# A nanobody against a bacterial YchJ-like protein

The starting design is a 122-residue nanobody that sits against a helical stretch of its target and reaches with its CDR3 loop to the neighbouring strands. The target is a bacterial YchJ-like middle NTF2-like domain-containing protein, or possibly one domain of it.

Target sequence: MNCPCGNSQQSYETCCKKFHEGTPPSTAIELMRSRYSAYALKNADYIMDTTHPKSPYFEKKRTRWKHAILMFCNQNTFNQLEILDYGENWVHFKAYVSDFVLNEKSTFEKINQRWFYLKGELSQKATNPG

Starting design: QVQLQESGGGSVQAGGSLKLSCAASGRTSDIYIMGWFRQAPGQDREFVATIQWSGSTRYADSVKGRFTISRDNAKNTGYLQMNSLKPEDTAVYYCAALEYRGRGWYNLRIYWGQGTQVTVSS

Folding the sequences together gives this model.
Amino acid sequence: MNCPCGNSQQSYETCCKKFHEGTPPSTAIELMRSRYSAYALKNADYIMDTTHPKSPYFEKKRTRWKHAILMFCNQNTFNQLEILDYGENWVHFKAYVSDFVLNEKSTFEKINQRWFYLKGELSQKATNPG
Amino acid sequence: QVQLQESGGGSVQAGGSLKLSCAASGRTSDIYIMGWFRQAPGQDREFVATIQWSGSTRYADSVKGRFTISRDNAKNTGYLQMNSLKPEDTAVYYCAALEYRGRGWYNLRIYWGQGTQVTVSS
């Protein structure tokens, strides 16, 4: 079965599983892909553990944060990830989530040899699906 | 800032019905998902049901076929119709609302109600 992140037809076992099991991603794009897979697989702990402590999205109440992530993951299907462009500390992508397309430029920061998601900039404001 | 006000809890005999309501106030235009969780004494909070803005729903296996979640987007209110209640449904029921100010995983904010007690006697 292909990895949810869609990287080069790799299986989950040869692609993102190692990151979810503790291997730190080497690049921001590896982190971004592994976080997309984590959403698709409802791995809320990975999302929380890879969010920068200074991110405006960081929630100190971990149990409540976990429920929010799971509530989102349970309601959606993660159909496709399309990487549009990237640099050392940012990734611009489209994520096809249920009947939405999320168009985001995400920024990342490296702390002590580990990459963390910091924040995103939307190309357009999200709206409810019709 | 979103506030949630639950109502409709109470005591019923097994086989009975209750309808819970959850009225949202404040900045409600970005509420994407509403849902219900429950917690029995000594147990972890358990997912019950969720409903998306579009009307799409999900249910825990333990309540499928007996519970129906709905929402009225004009009133910013969610509902949980609970039929064929069993003693094991006894719990504090919490309304939750997931605010989504932008798409994706970076802008999710959850709000909780204070909880309402549901007691089902045999």

Residues are numbered sequentially along each chain, not by an antibody scheme. On the target's helix, His67 meets the binder's framework, Ala68, Met71 and Phe72 lie under Leu98 of CDR3, and Gln75 faces CDR1 and CDR2. The binder's Trp105 rests among the target's Tyr36, Tyr39, Phe93, Ala95 and Leu102.

Every structure and every effect on binding here is a model's prediction, not a measurement. Each variant is made from, and compared with, the best design so far, called the working design.

## Histidine in place of Tyr106

Tyr106, in CDR3, lies against the target's Tyr57, Glu104, Tyr117 and Leu122. With histidine here the modelled interface improves greatly, and the variant becomes the working design.

Histidine gives up Leu122 but keeps the other three neighbours and forms hydrogen bonds to Glu104 and Tyr117. Its small ring, able both to donate and to accept such bonds, probably suits these polar groups better. Elsewhere, the binder's Ser56 gains a hydrogen bond to Gln75, and its Leu108 reaches Ala68.

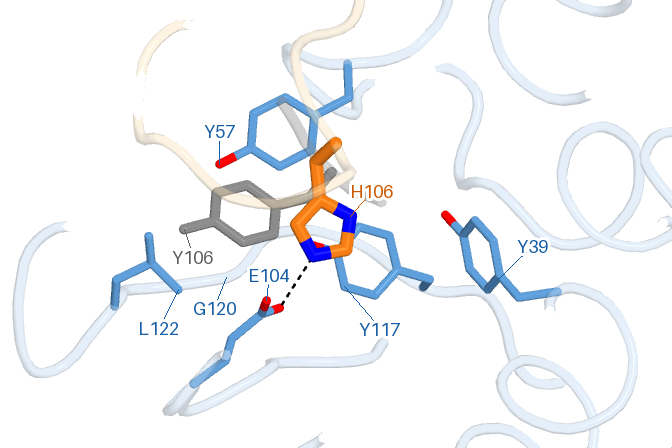
Histidine (orange) in place of Tyr106 (gray), with target residues in blue, including Tyr57, Glu104 and Tyr117. These views use one predicted model apiece and draw its polar contacts as dashes; some don't hold up in repeat predictions, and the text doesn't count them.

## Glycine in place of Ser56

Ser56 of CDR2 hydrogen-bonds to the target's Gln75 through both backbone and side chain. Glycine leaves the modelled interface essentially unchanged, so serine stays. The backbone bond survives, which suggests that the hydroxyl adds little.

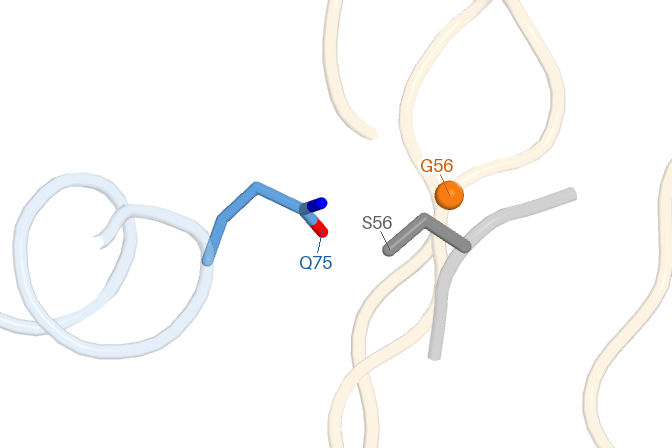
Glycine in place of Ser56, beside the target's Gln75.

## Methionine in place of Ile110

In CDR3, Ile110 touches Arg64, His67, Ala68 and Met71 of the target's helix, and its backbone hydrogen-bonds to Arg64. The modelled interface deteriorates sharply with methionine, and the mutation is dropped.

Only the packing against Arg64 disappears. A flexible, unbranched chain may fit the helix less snugly than a branched one, though so small a change in contacts hardly explains the size of the effect.

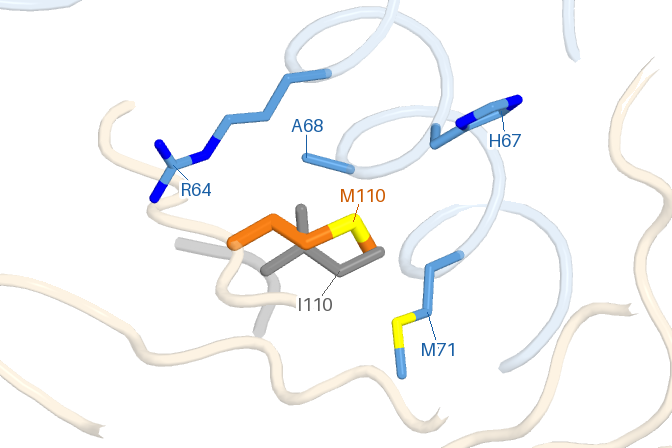
Methionine in place of Ile110, with the target's Arg64, His67, Ala68 and Met71.

## Phenylalanine in place of His106

The working design's His106 touches the target's Tyr57 and hydrogen-bonds to Glu104 and Tyr117. When phenylalanine replaces it, the modelled interface deteriorates, so histidine is retained.

The new ring lies against the target's Tyr39 and Phe93 instead. New hydrogen bonds from the binder's Tyr32 to Asn76 and from its Trp105 backbone to Glu104 do not make up the difference. Since both tyrosine and phenylalanine trail histidine, the site seems to reward well-placed polar atoms more than aromatic bulk.

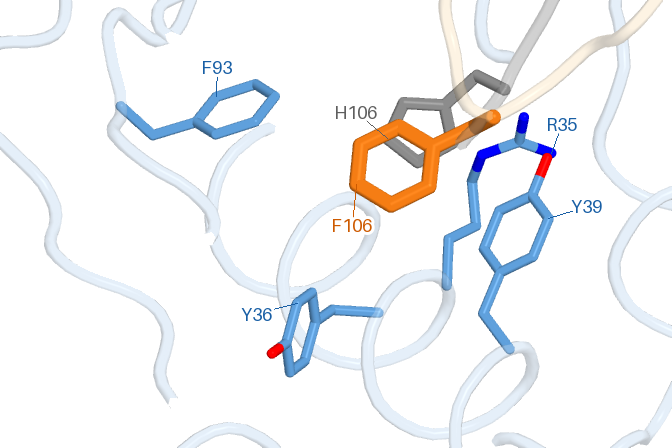
Phenylalanine in place of His106, with the earlier binder superimposed on the new arrangement and the target's Arg35, Tyr36, Tyr39 and Phe93 shown.

## Tyrosine in place of Ala97

Ala97, near the start of CDR3, only grazes the target's Met71. The modelled interface holds steady with tyrosine, and the working design keeps alanine. The much larger residue makes equally scant contact with Met71, so this side chain probably points away from the target.

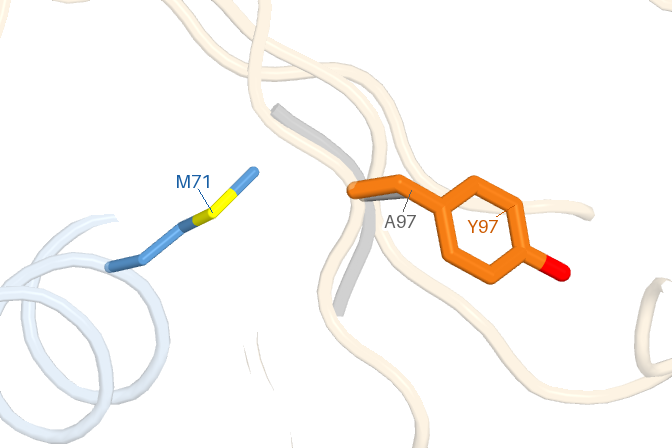
Tyrosine in place of Ala97, with the target's Met71.

## Phenylalanine in place of Leu98

Leu98 of CDR3 covers the hydrophobic patch formed by the target's Ala68, Met71 and Phe72. In this variant the modelled interface deteriorates, and leucine stays.

The nanobody docks differently, with the new ring against the target's Phe100. A likely reading is that the patch accommodates leucine but has no room for a rigid aromatic ring, however hydrophobic.

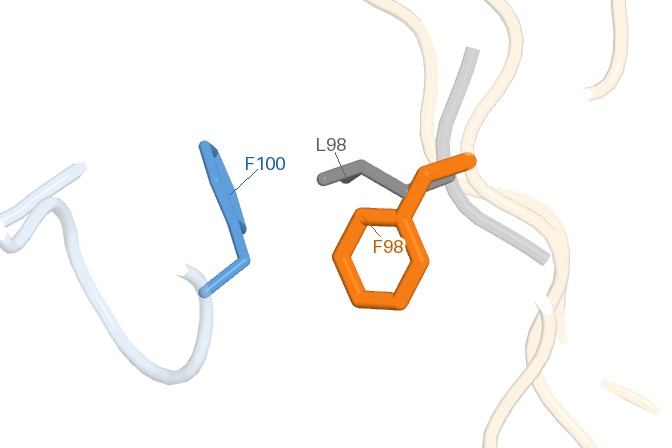
Phenylalanine in place of Leu98 near the target's Phe100, with the earlier binder overlaid on the new placement.

## Phenylalanine in place of Leu108

Another CDR3 leucine, Leu108, rests on the target's Ala68, Ile69 and Phe72. Phenylalanine makes the modelled interface deteriorate and is not kept.

The ring retains only Phe72. Although the binder gains contacts through Tyr32 and the Trp105 backbone, its His106 loses hold of Glu104 and its Ile110 parts from Met71. The different shape appears to unsettle neighbouring parts of the loop.

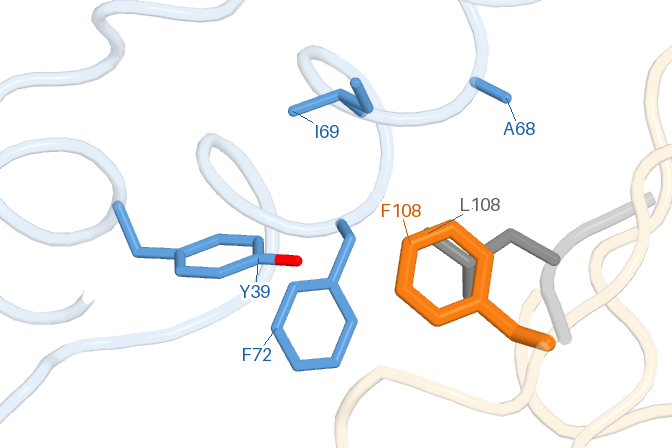
Phenylalanine in place of Leu108, with the target's Tyr39, Ala68, Ile69 and Phe72.

## Asparagine in place of Gln52

Gln52 of CDR2 lies against the target's Gln75, and asparagine offers the same amide on a chain one carbon shorter. The modelled interface improves, and the mutation joins the working design.

Asn52 still touches Gln75, which gains a hydrogen bond to the backbone of the binder's Ile51 and loses one to the Ser56 side chain. The shorter residue may let Gln75 settle more comfortably against CDR2.

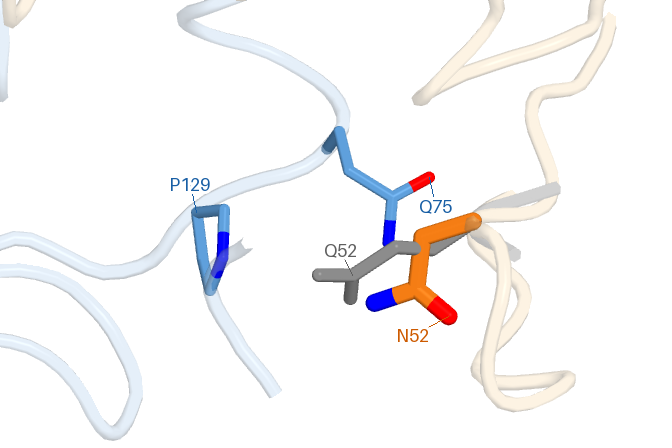
Asparagine in place of Gln52, with the target's Gln75 and Pro129.

## Methionine in place of Leu108

In the current working design, Leu108 leans on the target's Phe72. With methionine the modelled interface deteriorates, so leucine remains.

Methionine touches Phe72 too, and the contacts offer no explanation. Taken with the phenylalanine variant, the result suggests a preference for leucine's compact, branched shape.

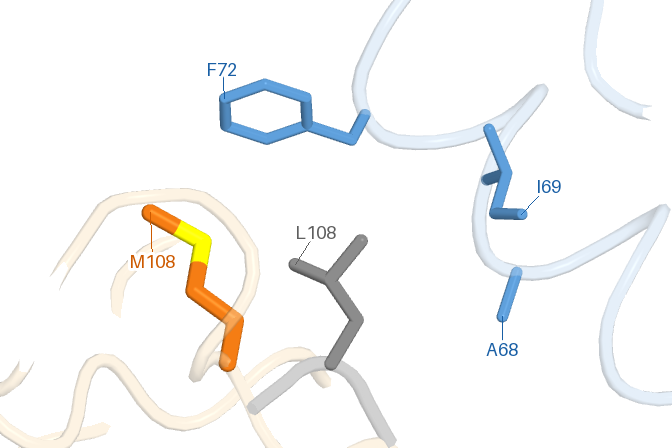
Methionine in place of Leu108, with the target's Ala68, Ile69 and Phe72.

## Arginine in place of Gly35

Gly35, in CDR1, makes only glancing contact with the target's Met71. Arginine causes the modelled interface to deteriorate severely and is discarded.

The nanobody takes up another position, with the arginine against the target's Phe100. The original arrangement probably lacks space for a long, charged side chain where there was none.

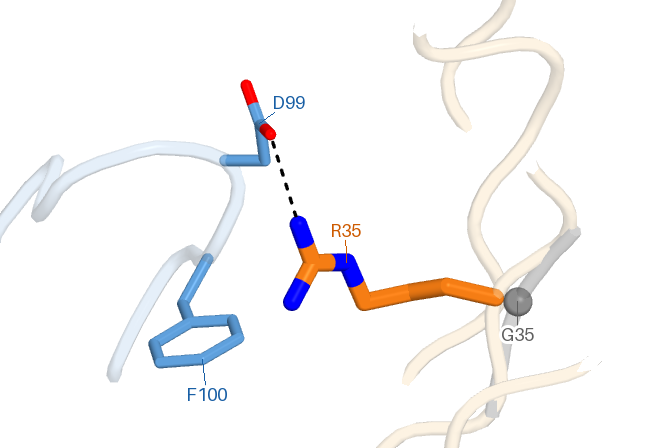
Arginine in place of Gly35 near the target's Asp99 and Phe100, with the earlier binder superimposed on the new position.

## Tyrosine in place of Leu98

The binder's Leu98 still sits on the target's Ala68, Met71 and Phe72. On mutation to tyrosine the modelled interface deteriorates greatly, and the working design stands.

No reliable placement of the nanobody emerges, so new contacts cannot be described. Both aromatic replacements fare worse than leucine, consistent with a size limit, and burying a hydroxyl may add a further cost.

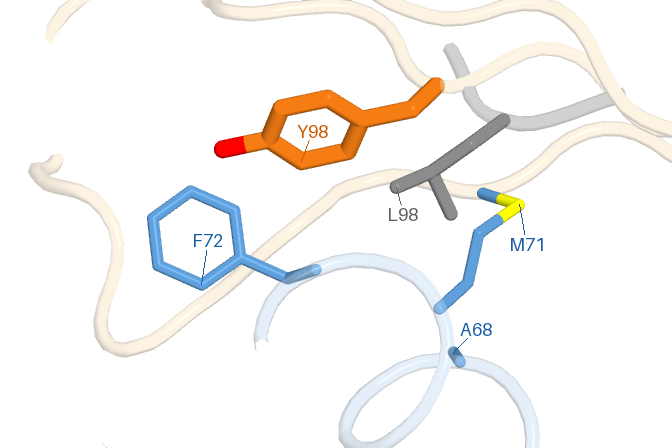
Tyrosine in place of Leu98, with the target's Ala68, Met71 and Phe72.

## Glutamate in place of Ile33

Ile33 of CDR1 contacts the target's Met71 and Gln75. The modelled interface improves with glutamate, which is carried forward.

Glu33 keeps both neighbours. Elsewhere in the binder, Tyr100 gains a hydrogen bond to the target's Asn76, while Thr50 leaves Met71 and Ile51 loses its backbone bond to Gln75. Glutamate's methylene groups and polar tip may suit this boundary between nonpolar and polar surface. It forms no salt bridge, however, and the benefit could be indirect.

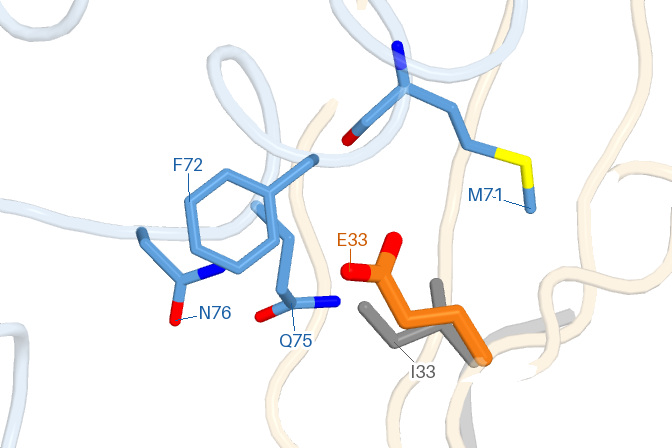
Glutamate in place of Ile33, with the target's Met71, Phe72, Gln75 and Asn76.

## Proline in place of Asn107

Asn107 lies between His106 and Leu108 in CDR3 and touches the target's Tyr57. Here the modelled interface deteriorates steeply, and asparagine is kept.

The prediction yields no trustworthy arrangement of the complex. Proline restricts the backbone and removes its amide hydrogen, which plausibly distorts the segment presenting Trp105 and His106 to the target.

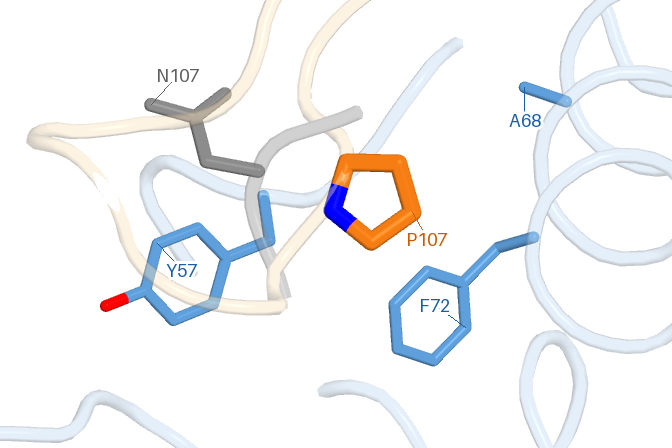
Proline in place of Asn107, with the target's Tyr57, Ala68 and Phe72.

## Asparagine in place of Arg58

Arg58 of CDR2 runs alongside the target's Asn74 and Gln75. With asparagine the modelled interface is much as before, and arginine stays. A hydrogen bond to the backbone of Asn74 replaces the packing, apparently an even exchange.

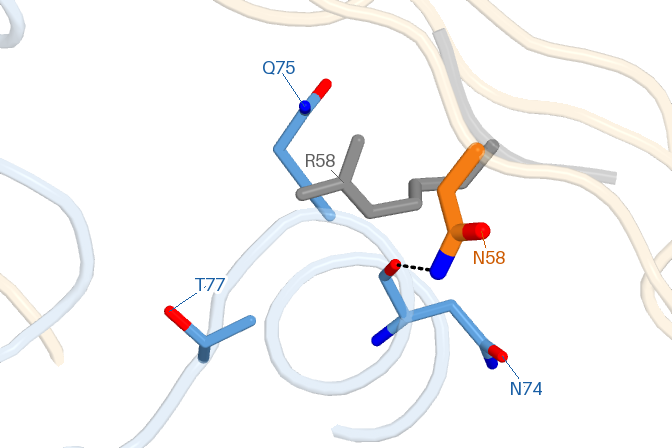
Asparagine in place of Arg58, with the target's Asn74, Gln75 and Thr77.

## Leucine in place of Ile110

The binder's Ile110 now rests on the target's Arg64, His67 and Ala68. The modelled interface neither improves nor deteriorates appreciably with leucine, so isoleucine is retained.

Leucine preserves all three contacts, including the packing against Arg64 that methionine loses. Either branched isomer seems to fit.

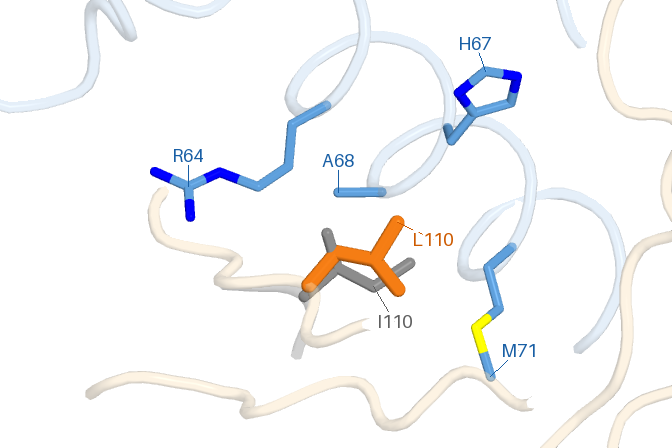
Leucine in place of Ile110, with the target's Arg64, His67, Ala68 and Met71.

## The design with Glu33, Asn52 and His106

The best design overall carries glutamate in place of Ile33, asparagine in place of Gln52 and histidine in place of Tyr106. Its modelled interface improves greatly on that of the starting design and is predicted with confidence.

Final design: QVQLQESGGGSVQAGGSLKLSCAASGRTSDIYEMGWFRQAPGQDREFVATINWSGSTRYADSVKGRFTISRDNAKNTGYLQMNSLKPEDTAVYYCAALEYRGRGWHNLRIYWGQGTQVTVSS

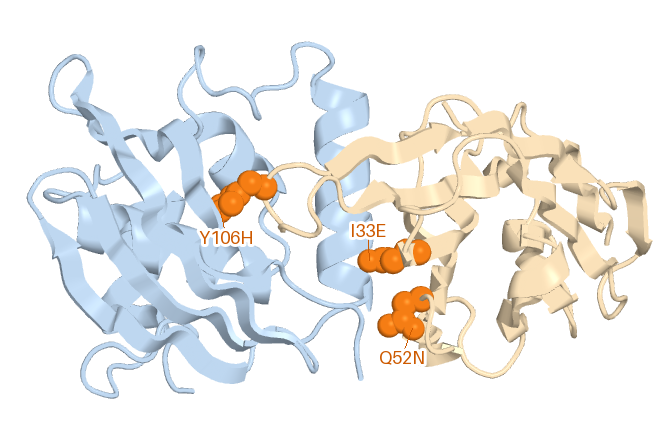
The whole final complex, with the target pale blue, the binder pale orange and the side chains that differ from the start as orange spheres.

## What the target wants from a binder

The predictions favor an interface carried largely by CDR3. Histidine at binder position 106, hydrogen-bonded to the target's Glu104 and Tyr117, gives the largest predicted gain. Beside it, Trp105 occupies a broad, largely aromatic pocket, although no variant tests its contribution.

Along the target's helix, from Arg64 to Phe72, the predictions favor branched aliphatic side chains: leucine at binder positions 98 and 108, and isoleucine or leucine at 110. Around the target's Gln75 they favor polar ones, with glutamate at binder position 33 and the short amide of asparagine at 52. Binder positions 56, 58 and 97 each tolerate the one replacement tried.

The changes to avoid in the binder, on this computed evidence, are aromatic rings at 98, phenylalanine at 106 or 108, methionine at 108 or 110, arginine at 35 and proline at 107. Added hydrophobic bulk brings no predicted gain in these variants; the gains come from keeping the aliphatic contacts and adjusting the polar groups around them.